Reading antibody mutants against DsrE

The target is the archaeal sulfur reduction protein DsrE, or possibly one domain of it: MTKKIIVIVTQPPYGKEEAYGAIPLASAQTAVDNEAEVIFVSGGVHSVVKGQQTGYGSPAVWKKDVPSIENEIKEHLDIVNFYVVDSYLKKRGISDNEIIEGVKKITLSNLTDKILESDVTLVF

The starting antibody Fv, numbered sequentially along each chain: VH: EVQLQESGPSLVKPSQTLSLTCSVTGDSDTHGALSWIRKFPGNKLEYMGYILTSGINRYHPSLKSRISITRDTSKNQYYLQLNSVTTEDTATYYCARRQLKYWGQGTSVTVSS VL: DIVLTQSPATLSVTPGDSVSLSCRASQSVDDFLHWYQQKSHESPRLLIKYASTLVSGIPSRFSGSGSGTDFTLSINSVETEDFGMYFCQQSQLKMKTFGGGTKLEIK

Structure prediction before any mutation:
């Protein structure tokens, strides 16, 4: 039976691994025939903004050896559903045209429903 | 602009292996899945599976025992191999990219003696 | 697992008519439903993504609506180049599935 796995990302993609770790974990679920969703909240919403310089570790390492979080999201759009909670975007002044295409905006109420309907919810 | 072109044999005998190539050009963004889809006589479309740049792939359950999707990054080519074909594998085969926005022209494959 | 049922199977119209094509999903796909046109001897062409978003370069006479299980593709004032097959496709599950198609033909 296919299970629904939700990965909630709370941390921004600037020098921290959490947003980067969420995507490979979600992707691995598809290799075992599960369905995976990644949902960006709080500081994590910065991951869905186009054209940013992102990474983890020292700045020199992430510029050379770590792909942008935008590229990681784009690579996985065909296999993972990506969502962002709208109220956190509004609080940060992030407009709709700044968001990576294919990431769907949801409400806090929608997030609650997704958590209650999931088989596993992980927080990064 | 992304351009995709399928190539391979148009006729394959039963029990043989069908091998197709998808050549991708014009794609400055190398990210995203490359998908294989086939259209049977009678207009039924079947999603066969995909491969990511990382090599992660996933196959339709009915094909899982006899399908292989691979790539050669140096040539920007993707390969479909379908083993032990029968006449039921007669179809037009497509490769597609970017959430199935870009499709190749398709290649018609007949499985017959 | 997600079955998409398209109706009608064939729709015969005169150019200038306005038409609606139906796609019904066996379970909710939220708005992860996309519409394609396929003319004879051509590859599928994406028209509408995410239920209602018109793809760049597609004429504005095409529009999509619906969410959950019931979806509609509308063509306002059909033109002669619009005749062909129309398919819906879901991506809520990443092993994607397609509907059986609606043939739009000249009356």
């Amino acid at each position: 039976m296919t299970k629904k796995i939700i990965v909630i990302v709370t941390q921004p993609p600037y020098g921290k691994e959490e947003a980067y770790g969420a995507i490979p974990l979600a992707s691995a679920q598809t290799a075992v025939d599960n369905e995976a969703e990644v949902i960006f909240v709080s500081g994590g919403v910065h991951s869905v903004v186009k054209g940013q310089q992102t990474g983890y570790g020292s700045p020199a390492v992430w510029k050379k050896d770590v792909p942008s979080i935008e590229n990681e999201i784009k690579e996985h759009l065909d296999i993972v559903n990506f969502y962002v909670v709208d109220s956190y975007l509004k609080k940060r002044g992030i407009s709709d045209n700044e968001i990576i295409e294919g990431v769907k905006k949801i409400t806090l109420s929608n997030l609650t429903d997704k958590i209650l309907e999931s088989d596993v919810t992980l927080v990064f | 602009e992304v351009q995709l072109q399928e190539s391979g044999p148009s006729l394959v005998k039963p029990s043989q292996t069908l091998s197709l190539t998808c050549s991708v050009t014009g794609d400055s963004d190398t990210h995203g899945a490359l998908s294989w889809i086939r259209k049977f006589p009678g207009n039924k479309l079947e999603y066969m599976g995909y491969i990511l740049t990382s090599g992660i792939n996933r196959y339709h359950p009915s094909l899982k025992s006899r399908i292989s999707i691979t790539r050669d990054t140096s040539k920007n080519q993707y390969y479909l191999q379908l083993n032990s074909v029968t006449t039921e594998d007669t179809a037009t085969y497509y490769c597609a990219r970017r959430q199935l926005k870009y499709w190749g022209q398709g290649t018609s494959v007949t499985v017959s003696s | 697992d997600i079955v998409l049922t398209q109706s009608p199977a064939t729709l015969s119209v005169t150019p200038g008519d306005s038409v609606s094509l139906s796609c019904r999903a066996s379970q909710s796909v939220d708005d992860f439903l996309h519409w394609y046109q396929q003319k004879s001897h051509e590859s599928p062409r994406l028209l509408i993504k995410y239920a209602s978003t018109l793809v760049s370069g597609i004429p504005s006479r095409f529009s999509g609506s619906g969410s959950g299980t019931d979806f509609t593709l509308s063509i306002n004032s059909v033109e002669t180049e619009d005749f062909g097959m129309y398919f819906c496709q879901q991506s809520q599950l990443k092993m994607k599935t397609f509907g059986g198609g609606t043939k739009l033909e000249i009356k």

Every structure and verdict on binding here is computed, and none has been checked by experiment.

What happens if the starting design, our first running best, receives light-chain D31N + S91T? D31, in CDR-L1, rests against target K104, while S91, in CDR-L3, only grazes target N81.

Prediction: The pair is predicted to be harmless, and the running best stays. N31 loosens its contact with K104, and T91 still grazes N81. Heavy-chain A33 and Q99 lose hydrogen bonds to target D78, while Q99 finds the backbone of target K74, which may compensate.

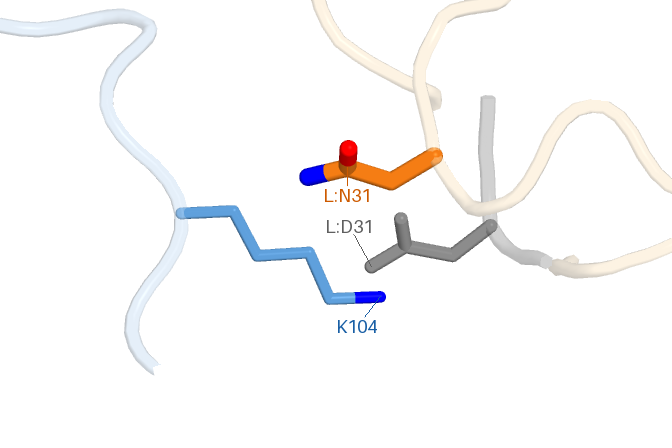
Light-chain D31N beside target K104, with the old side chain gray, the new one orange and target residues blue. Each close-up shows one of several predicted models, with close polar atoms joined by dashes; the text counts only contacts that most of the models share.

How about heavy-chain L52P + light-chain D30R? L52, in CDR-H2, lies against target I79, and D30, in CDR-L1, brushes target Y83, K104 and K114.

Prediction: Predicted affinity falls sharply, and no reliable binding mode emerges. Proline may distort CDR-H2, and arginine would bring positive charge toward two target lysines. Either could be responsible.

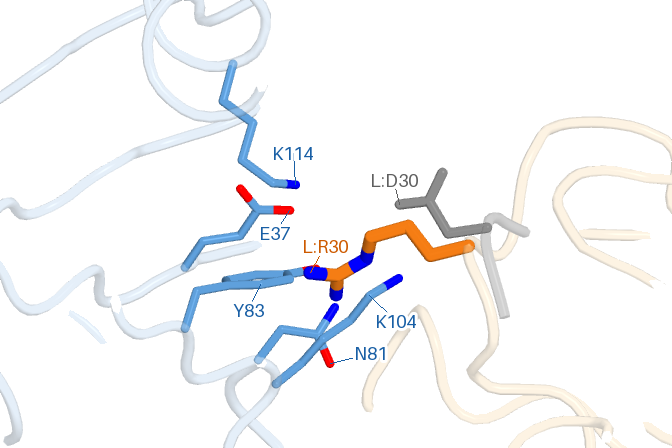
Light-chain D30R laid onto the earlier design's pose, with target E37, N81, Y83, K104 and K114.

What do you expect of heavy-chain L52N + R58Y? L52 covers target I79, while R58, also in CDR-H2, touches target T30 and forms salt bridges with target D33 and E35.

Prediction: The modelled interface deteriorates severely, leaving the antibody's position uncertain. Asparagine is a poor partner for isoleucine, and tyrosine cannot pair charges with the two acids, so both changes plausibly cost something.

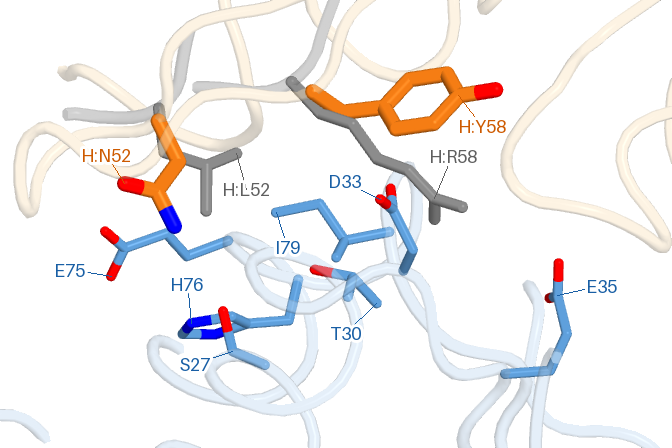
Heavy-chain L52N + R58Y with target S27, T30, D33, E35, E75, H76 and I79.

Suppose heavy-chain L52N comes with light-chain K94Y instead? Besides the leucine's contact with target I79, this involves a CDR-L3 lysine that lies along target D78, I79 and V80 and hydrogen-bonds to target N81.

Prediction: Predicted affinity is much lower, again without a dependable pose. Sharing L52N with the previous mutant makes that change a suspect, although replacing a flexible cation with a bulky ring could also matter.

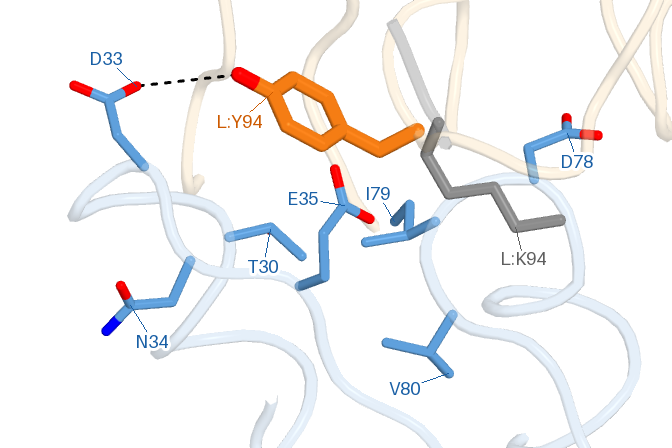
Light-chain K94Y with target T30, D33, N34, E35, D78, I79 and V80.

Where does heavy-chain G32S + light-chain K49Q lead? G32, in CDR-H1, skims target K74, E75 and D78. The framework residue K49 makes a salt bridge with target E101.

Prediction: Predicted affinity falls. Neutral Q49 has no lasting target contact, S32 only skims E75, and neighbouring heavy-chain A33 loses its backbone hydrogen bond to D78. The missing charge pair and a nudged loop may both contribute.

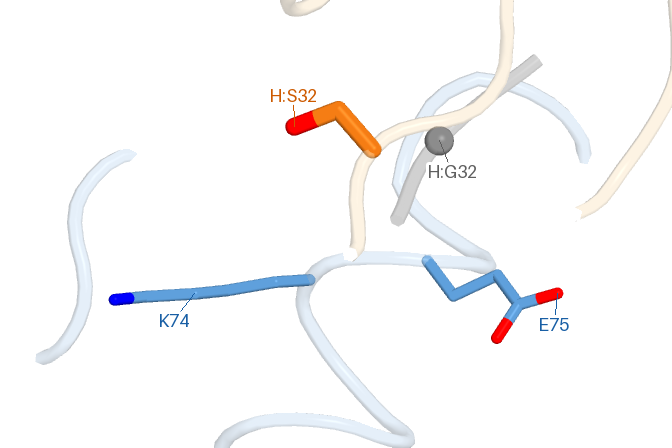
Heavy-chain G32S with target K74 and E75.

What of heavy-chain G32T + light-chain F32G? The glycine sits lightly by target K74, E75 and D78, and the CDR-L1 phenylalanine lies across target N81, Y83 and K104.

Prediction: This combination is predicted to be harmful. Heavy-chain T32 just reaches E75, and light-chain G32 keeps only a faint contact with K104. Light-chain Q92 gains a hydrogen bond to K104, but heavy-chain A33 and Y50 lose theirs to D78 and target T30. Removing the ring probably leaves a gap, while threonine may crowd CDR-H1.

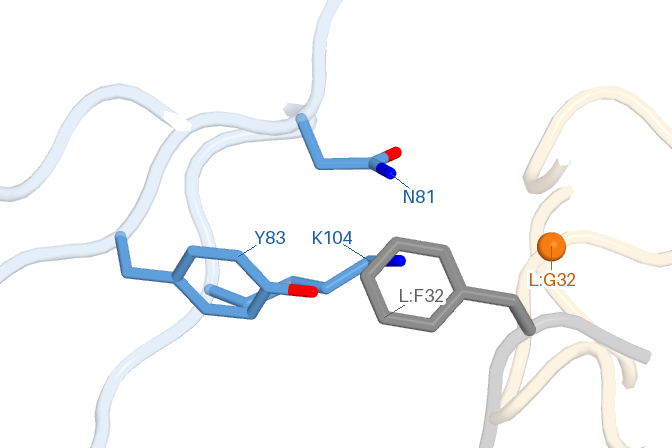
Light-chain F32G with target N81, Y83 and K104.

And heavy-chain G32N + R58P? These replace the glycine near target K74, E75 and D78, and the arginine paired with target D33 and E35.

Prediction: The modelled interface deteriorates. N32 makes only glancing contacts, P58 has no stable partner, and heavy-chain A33 and Q99 lose hydrogen bonds to D78. Light-chain K94 picks up a salt bridge with E35, suggesting that this acidic patch attracts whichever cation is available.

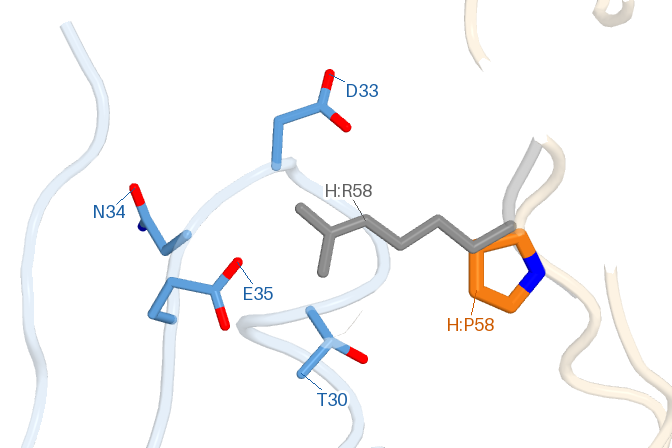
Heavy-chain R58P with target T30, D33, N34 and E35.

How does heavy-chain Y50A + light-chain D31P fare? Y50, in CDR-H2, hydrogen-bonds to target T30 and leans on target I79, while D31 meets target K104.

Prediction: There is a steep fall in predicted affinity, and the complex cannot be placed reliably. Alanine would uncover much of I79 and proline could strain CDR-L1, but their effects cannot be separated.

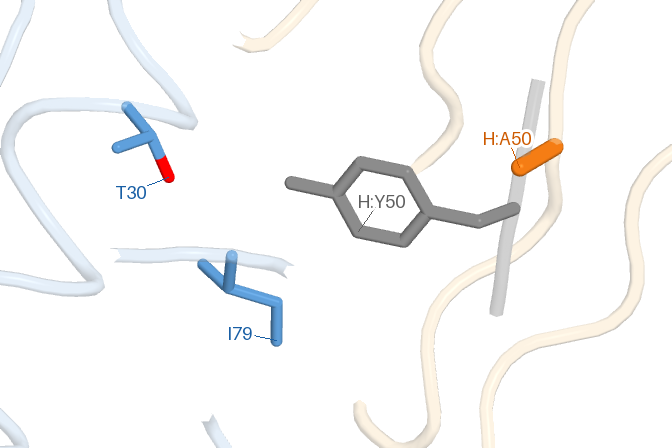
Heavy-chain Y50A with target T30 and I79.

What follows from heavy-chain L52F + light-chain Y50N? The leucine contacts target I79, and the CDR-L2 tyrosine sits against target G102.

Prediction: Predicted affinity is about the same, so the running best is kept. F52 spreads over target E75, H76 and I79, whereas N50 loses touch with the target. Light-chain D30 gains a salt bridge with target K114, and heavy-chain H31 and R58 slip off target N71 and T30. Position 52 apparently has room for a larger hydrophobic group.

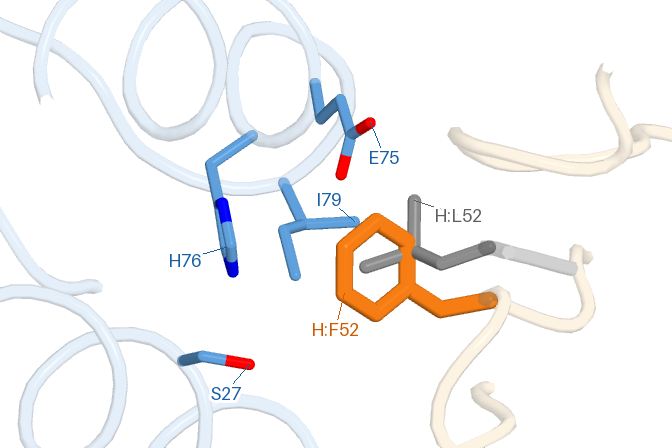
Heavy-chain L52F with target S27, E75, H76 and I79.

Now what about heavy-chain G32R + A33Y? G32 lies close to target K74, E75 and D78, and A33 nestles against D78, hydrogen-bonding through its backbone.

Prediction: The pair is predicted to be very harmful, with no trustworthy pose. Two large side chains probably cannot fit where the loop approaches the target so closely, even with acids nearby for the arginine.

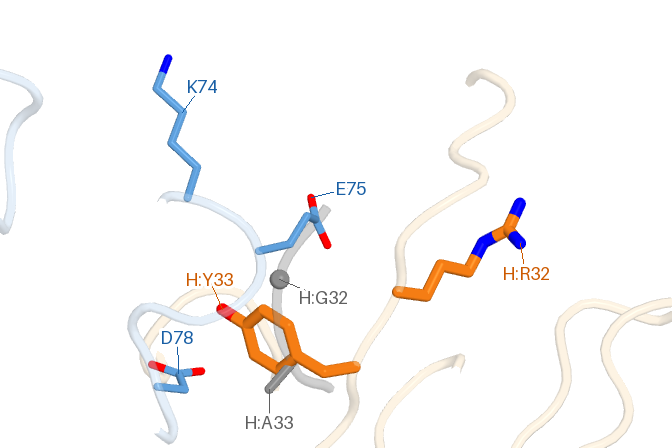
Heavy-chain G32R + A33Y with target K74, E75 and D78.

What would heavy-chain Y50G + light-chain D31N do? The tyrosine touches target T30 and I79, and the aspartate touches target K104.

Prediction: Predicted affinity drops steeply, and the model settles on no clear arrangement. D31N was tolerated alongside light-chain S91T, so suspicion falls mainly on losing the tyrosine, in keeping with the Y50A mutant.

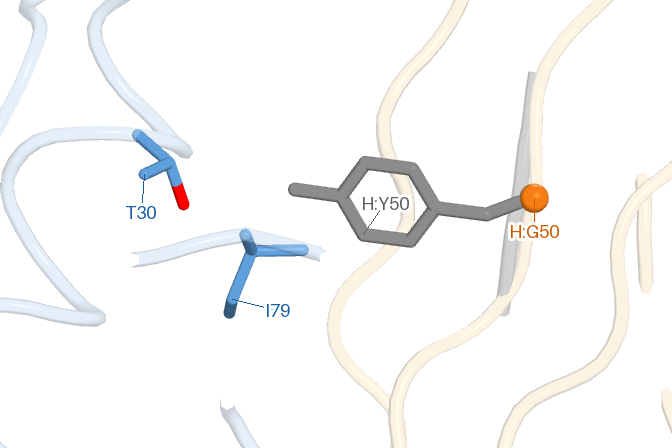
Heavy-chain Y50G laid onto the earlier design's pose, with target T30 and I79.

What is your guess for light-chain T53K + K94R? T53, in CDR-L2, has no regular target contact. K94 runs along target D78, I79 and V80 and hydrogen-bonds to target N81.

Prediction: Predicted affinity rises, and this mutant becomes the running best, with both changes carried forward. R94 forms salt bridges with target D33 and E35, rests on target T30 and I79, and hydrogen-bonds to the backbone at T30 and target N34. Its own backbone bonds to E35. Elsewhere, heavy-chain D29 pairs with target K74, while heavy-chain Y50 loses its hydrogen bond to T30.

Arginine's broad guanidinium group can serve several acceptors at once. That makes R94 the likelier cause, since K53 remains out of contact, though neither change is tested alone.

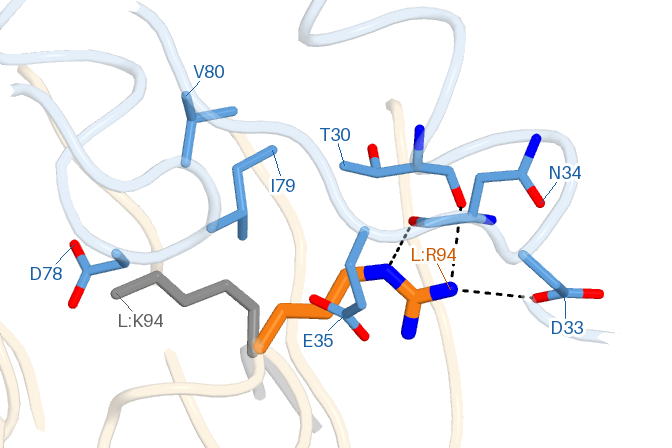
Light-chain K94R with target T30, D33, N34, E35, D78, I79 and V80.

From this new running best, how does heavy-chain T53V + light-chain L93Y behave? This threonine, in CDR-H2, sits against target E75 and hydrogen-bonds to it through both side chain and backbone. L93, in CDR-L3, leans on target E35.

Prediction: Predicted affinity is lower. V53 and Y93 hardly reach their respective glutamates. Valine has threonine's shape without its hydroxyl, so lost hydrogen bonding is a reasonable explanation, though the tyrosine may also fit poorly.

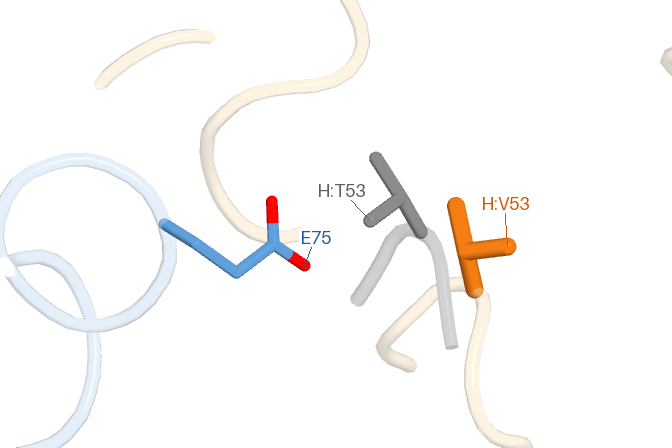
Heavy-chain T53V with target E75.

What comes of light-chain F32I + R94L? F32 covers target N81, Y83 and K104, and R94 bridges target D33 and E35 while touching target T30 and I79.

Prediction: The modelled interface deteriorates. L94 retains contact with T30 and I79 and the backbone bond to E35, but cannot make the salt bridges. I32 merely brushes N81 and Y83, and light-chain D30 loses a salt bridge with target K114. Hydrophobic contact alone seems insufficient at 94, although F32I may share the blame.

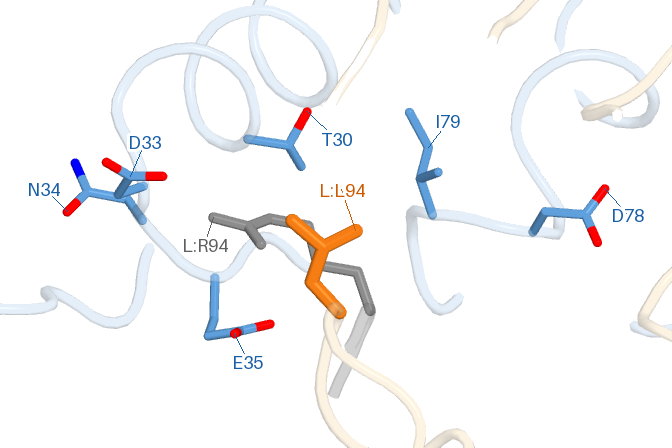
Light-chain R94L with target T30, D33, N34, E35, D78 and I79.

How would you call heavy-chain L52V + light-chain S91R? In the running best, L52 lightly touches target E75, H76 and I79, and S91 grazes target N81.

Prediction: Predicted affinity falls a long way, and the antibody shifts on the target. V52 contacts I79, and R91 hydrogen-bonds to N81 and the backbone of target L77. However, heavy-chain A33 comes away from target D78, and heavy-chain D29 from target K74. The long arginine may make its new bonds at the price of displacing the heavy chain, and shortening residue 52 may add to the cost.

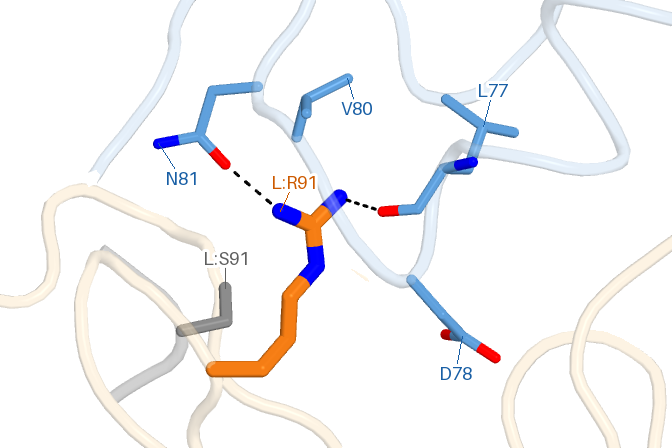
Light-chain S91R with target L77, D78, V80 and N81.

What about heavy-chain G32H + light-chain D31N? The glycine's backbone now hydrogen-bonds to target E75, and the aspartate forms a salt bridge with target K104.

Prediction: Together they are predicted to be harmful. H32 and N31 lose those bonds and keep only slight contact. Heavy-chain H31 leaves target K74 and heavy-chain A33 loses its bond to target D78, although light-chain K53 gains a salt bridge with target E101. Every mutant replacing this glycine has fared worse, hinting that the loop needs its smallness or flexibility, but each carried a second change.

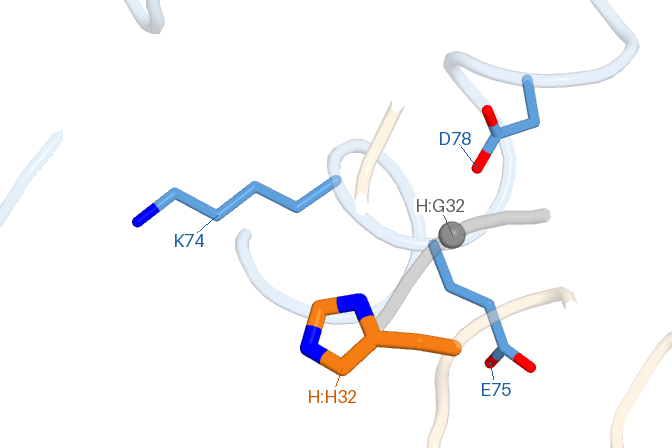
Heavy-chain G32H with target K74, E75 and D78.

And what do you make of heavy-chain T53S + light-chain F32Q? T53 touches and hydrogen-bonds to target E75, while F32 lies over target N81, Y83 and K104.

Prediction: The modelled interface improves, and both changes enter the running best. S53 keeps the hydrogen bonds to E75, and Q32 trades the ring's packing for a hydrogen bond to Y83. Light-chain S91 gains a backbone bond to N81, and light-chain R94 settles against target E35 while losing its bond to target T30. Glutamine may suit this polar surface by offering a bond that glycine and isoleucine cannot, but the credit cannot be divided between the two changes.

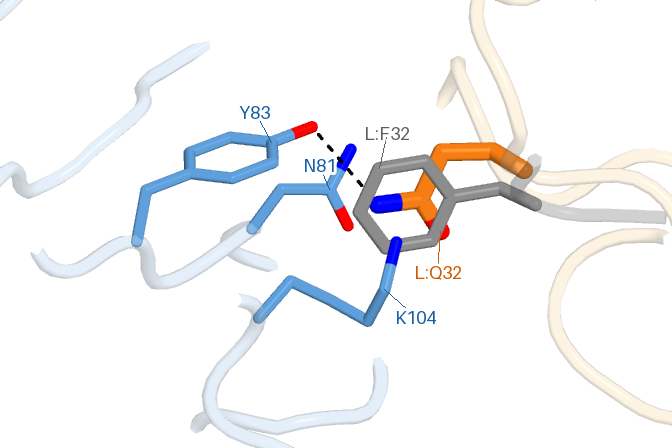
Light-chain F32Q with target N81, Y83 and K104.

That mutant is the best overall, carrying heavy-chain T53S and light-chain F32Q + T53K + K94R. Its interface is modelled with confidence, and its predicted affinity is far higher than at the start. Its sequence is: VH: EVQLQESGPSLVKPSQTLSLTCSVTGDSDTHGALSWIRKFPGNKLEYMGYILSSGINRYHPSLKSRISITRDTSKNQYYLQLNSVTTEDTATYYCARRQLKYWGQGTSVTVSS VL: DIVLTQSPATLSVTPGDSVSLSCRASQSVDDQLHWYQQKSHESPRLLIKYASKLVSGIPSRFSGSGSGTDFTLSINSVETEDFGMYFCQQSQLRMKTFGGGTKLEIK

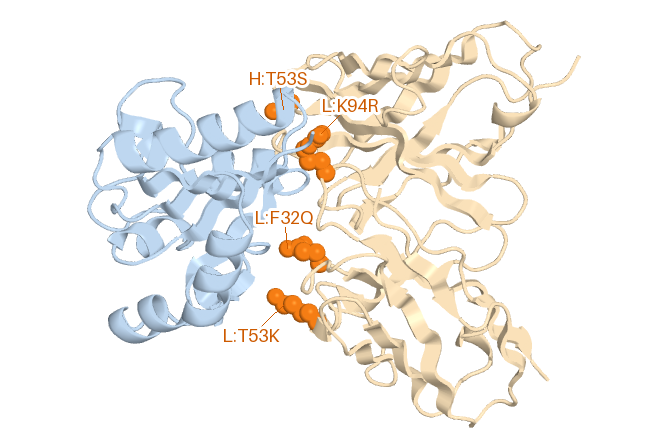
The whole final complex, with the target pale blue, the binder pale orange and side chains that differ from the start as orange spheres.

So what does DsrE want from a binder? The predictions favor arginines at light-chain 94 and heavy-chain 58, facing target D33 and E35. Beside them, target I79 is best covered by heavy-chain Y50 and by leucine, or perhaps phenylalanine, at heavy-chain 52. Along target K74 to D78, the models favor small heavy-chain residues: G32, A33 and a hydroxyl at 53 for E75. Heavy-chain Q99 and light-chain K96 hydrogen-bond to D78 in the best design.

Around target N81 and Y83, the preferred arrangement has backbone bonds from light-chain 91 and 92 and glutamine at light-chain 32. Complementary charges complete the rim, with heavy-chain D29 facing target K74 and light-chain D30, D31 and K49 facing target K114, K104 and E101.

With the caution that changes always came in pairs, the predictions argue against adding bulk at heavy-chain 32 and 33 or light-chain 91, stripping the ring from heavy-chain 50, shrinking heavy-chain 52 or making it polar, putting proline into the contact loops, and removing the positive charges that face the target's acidic patch.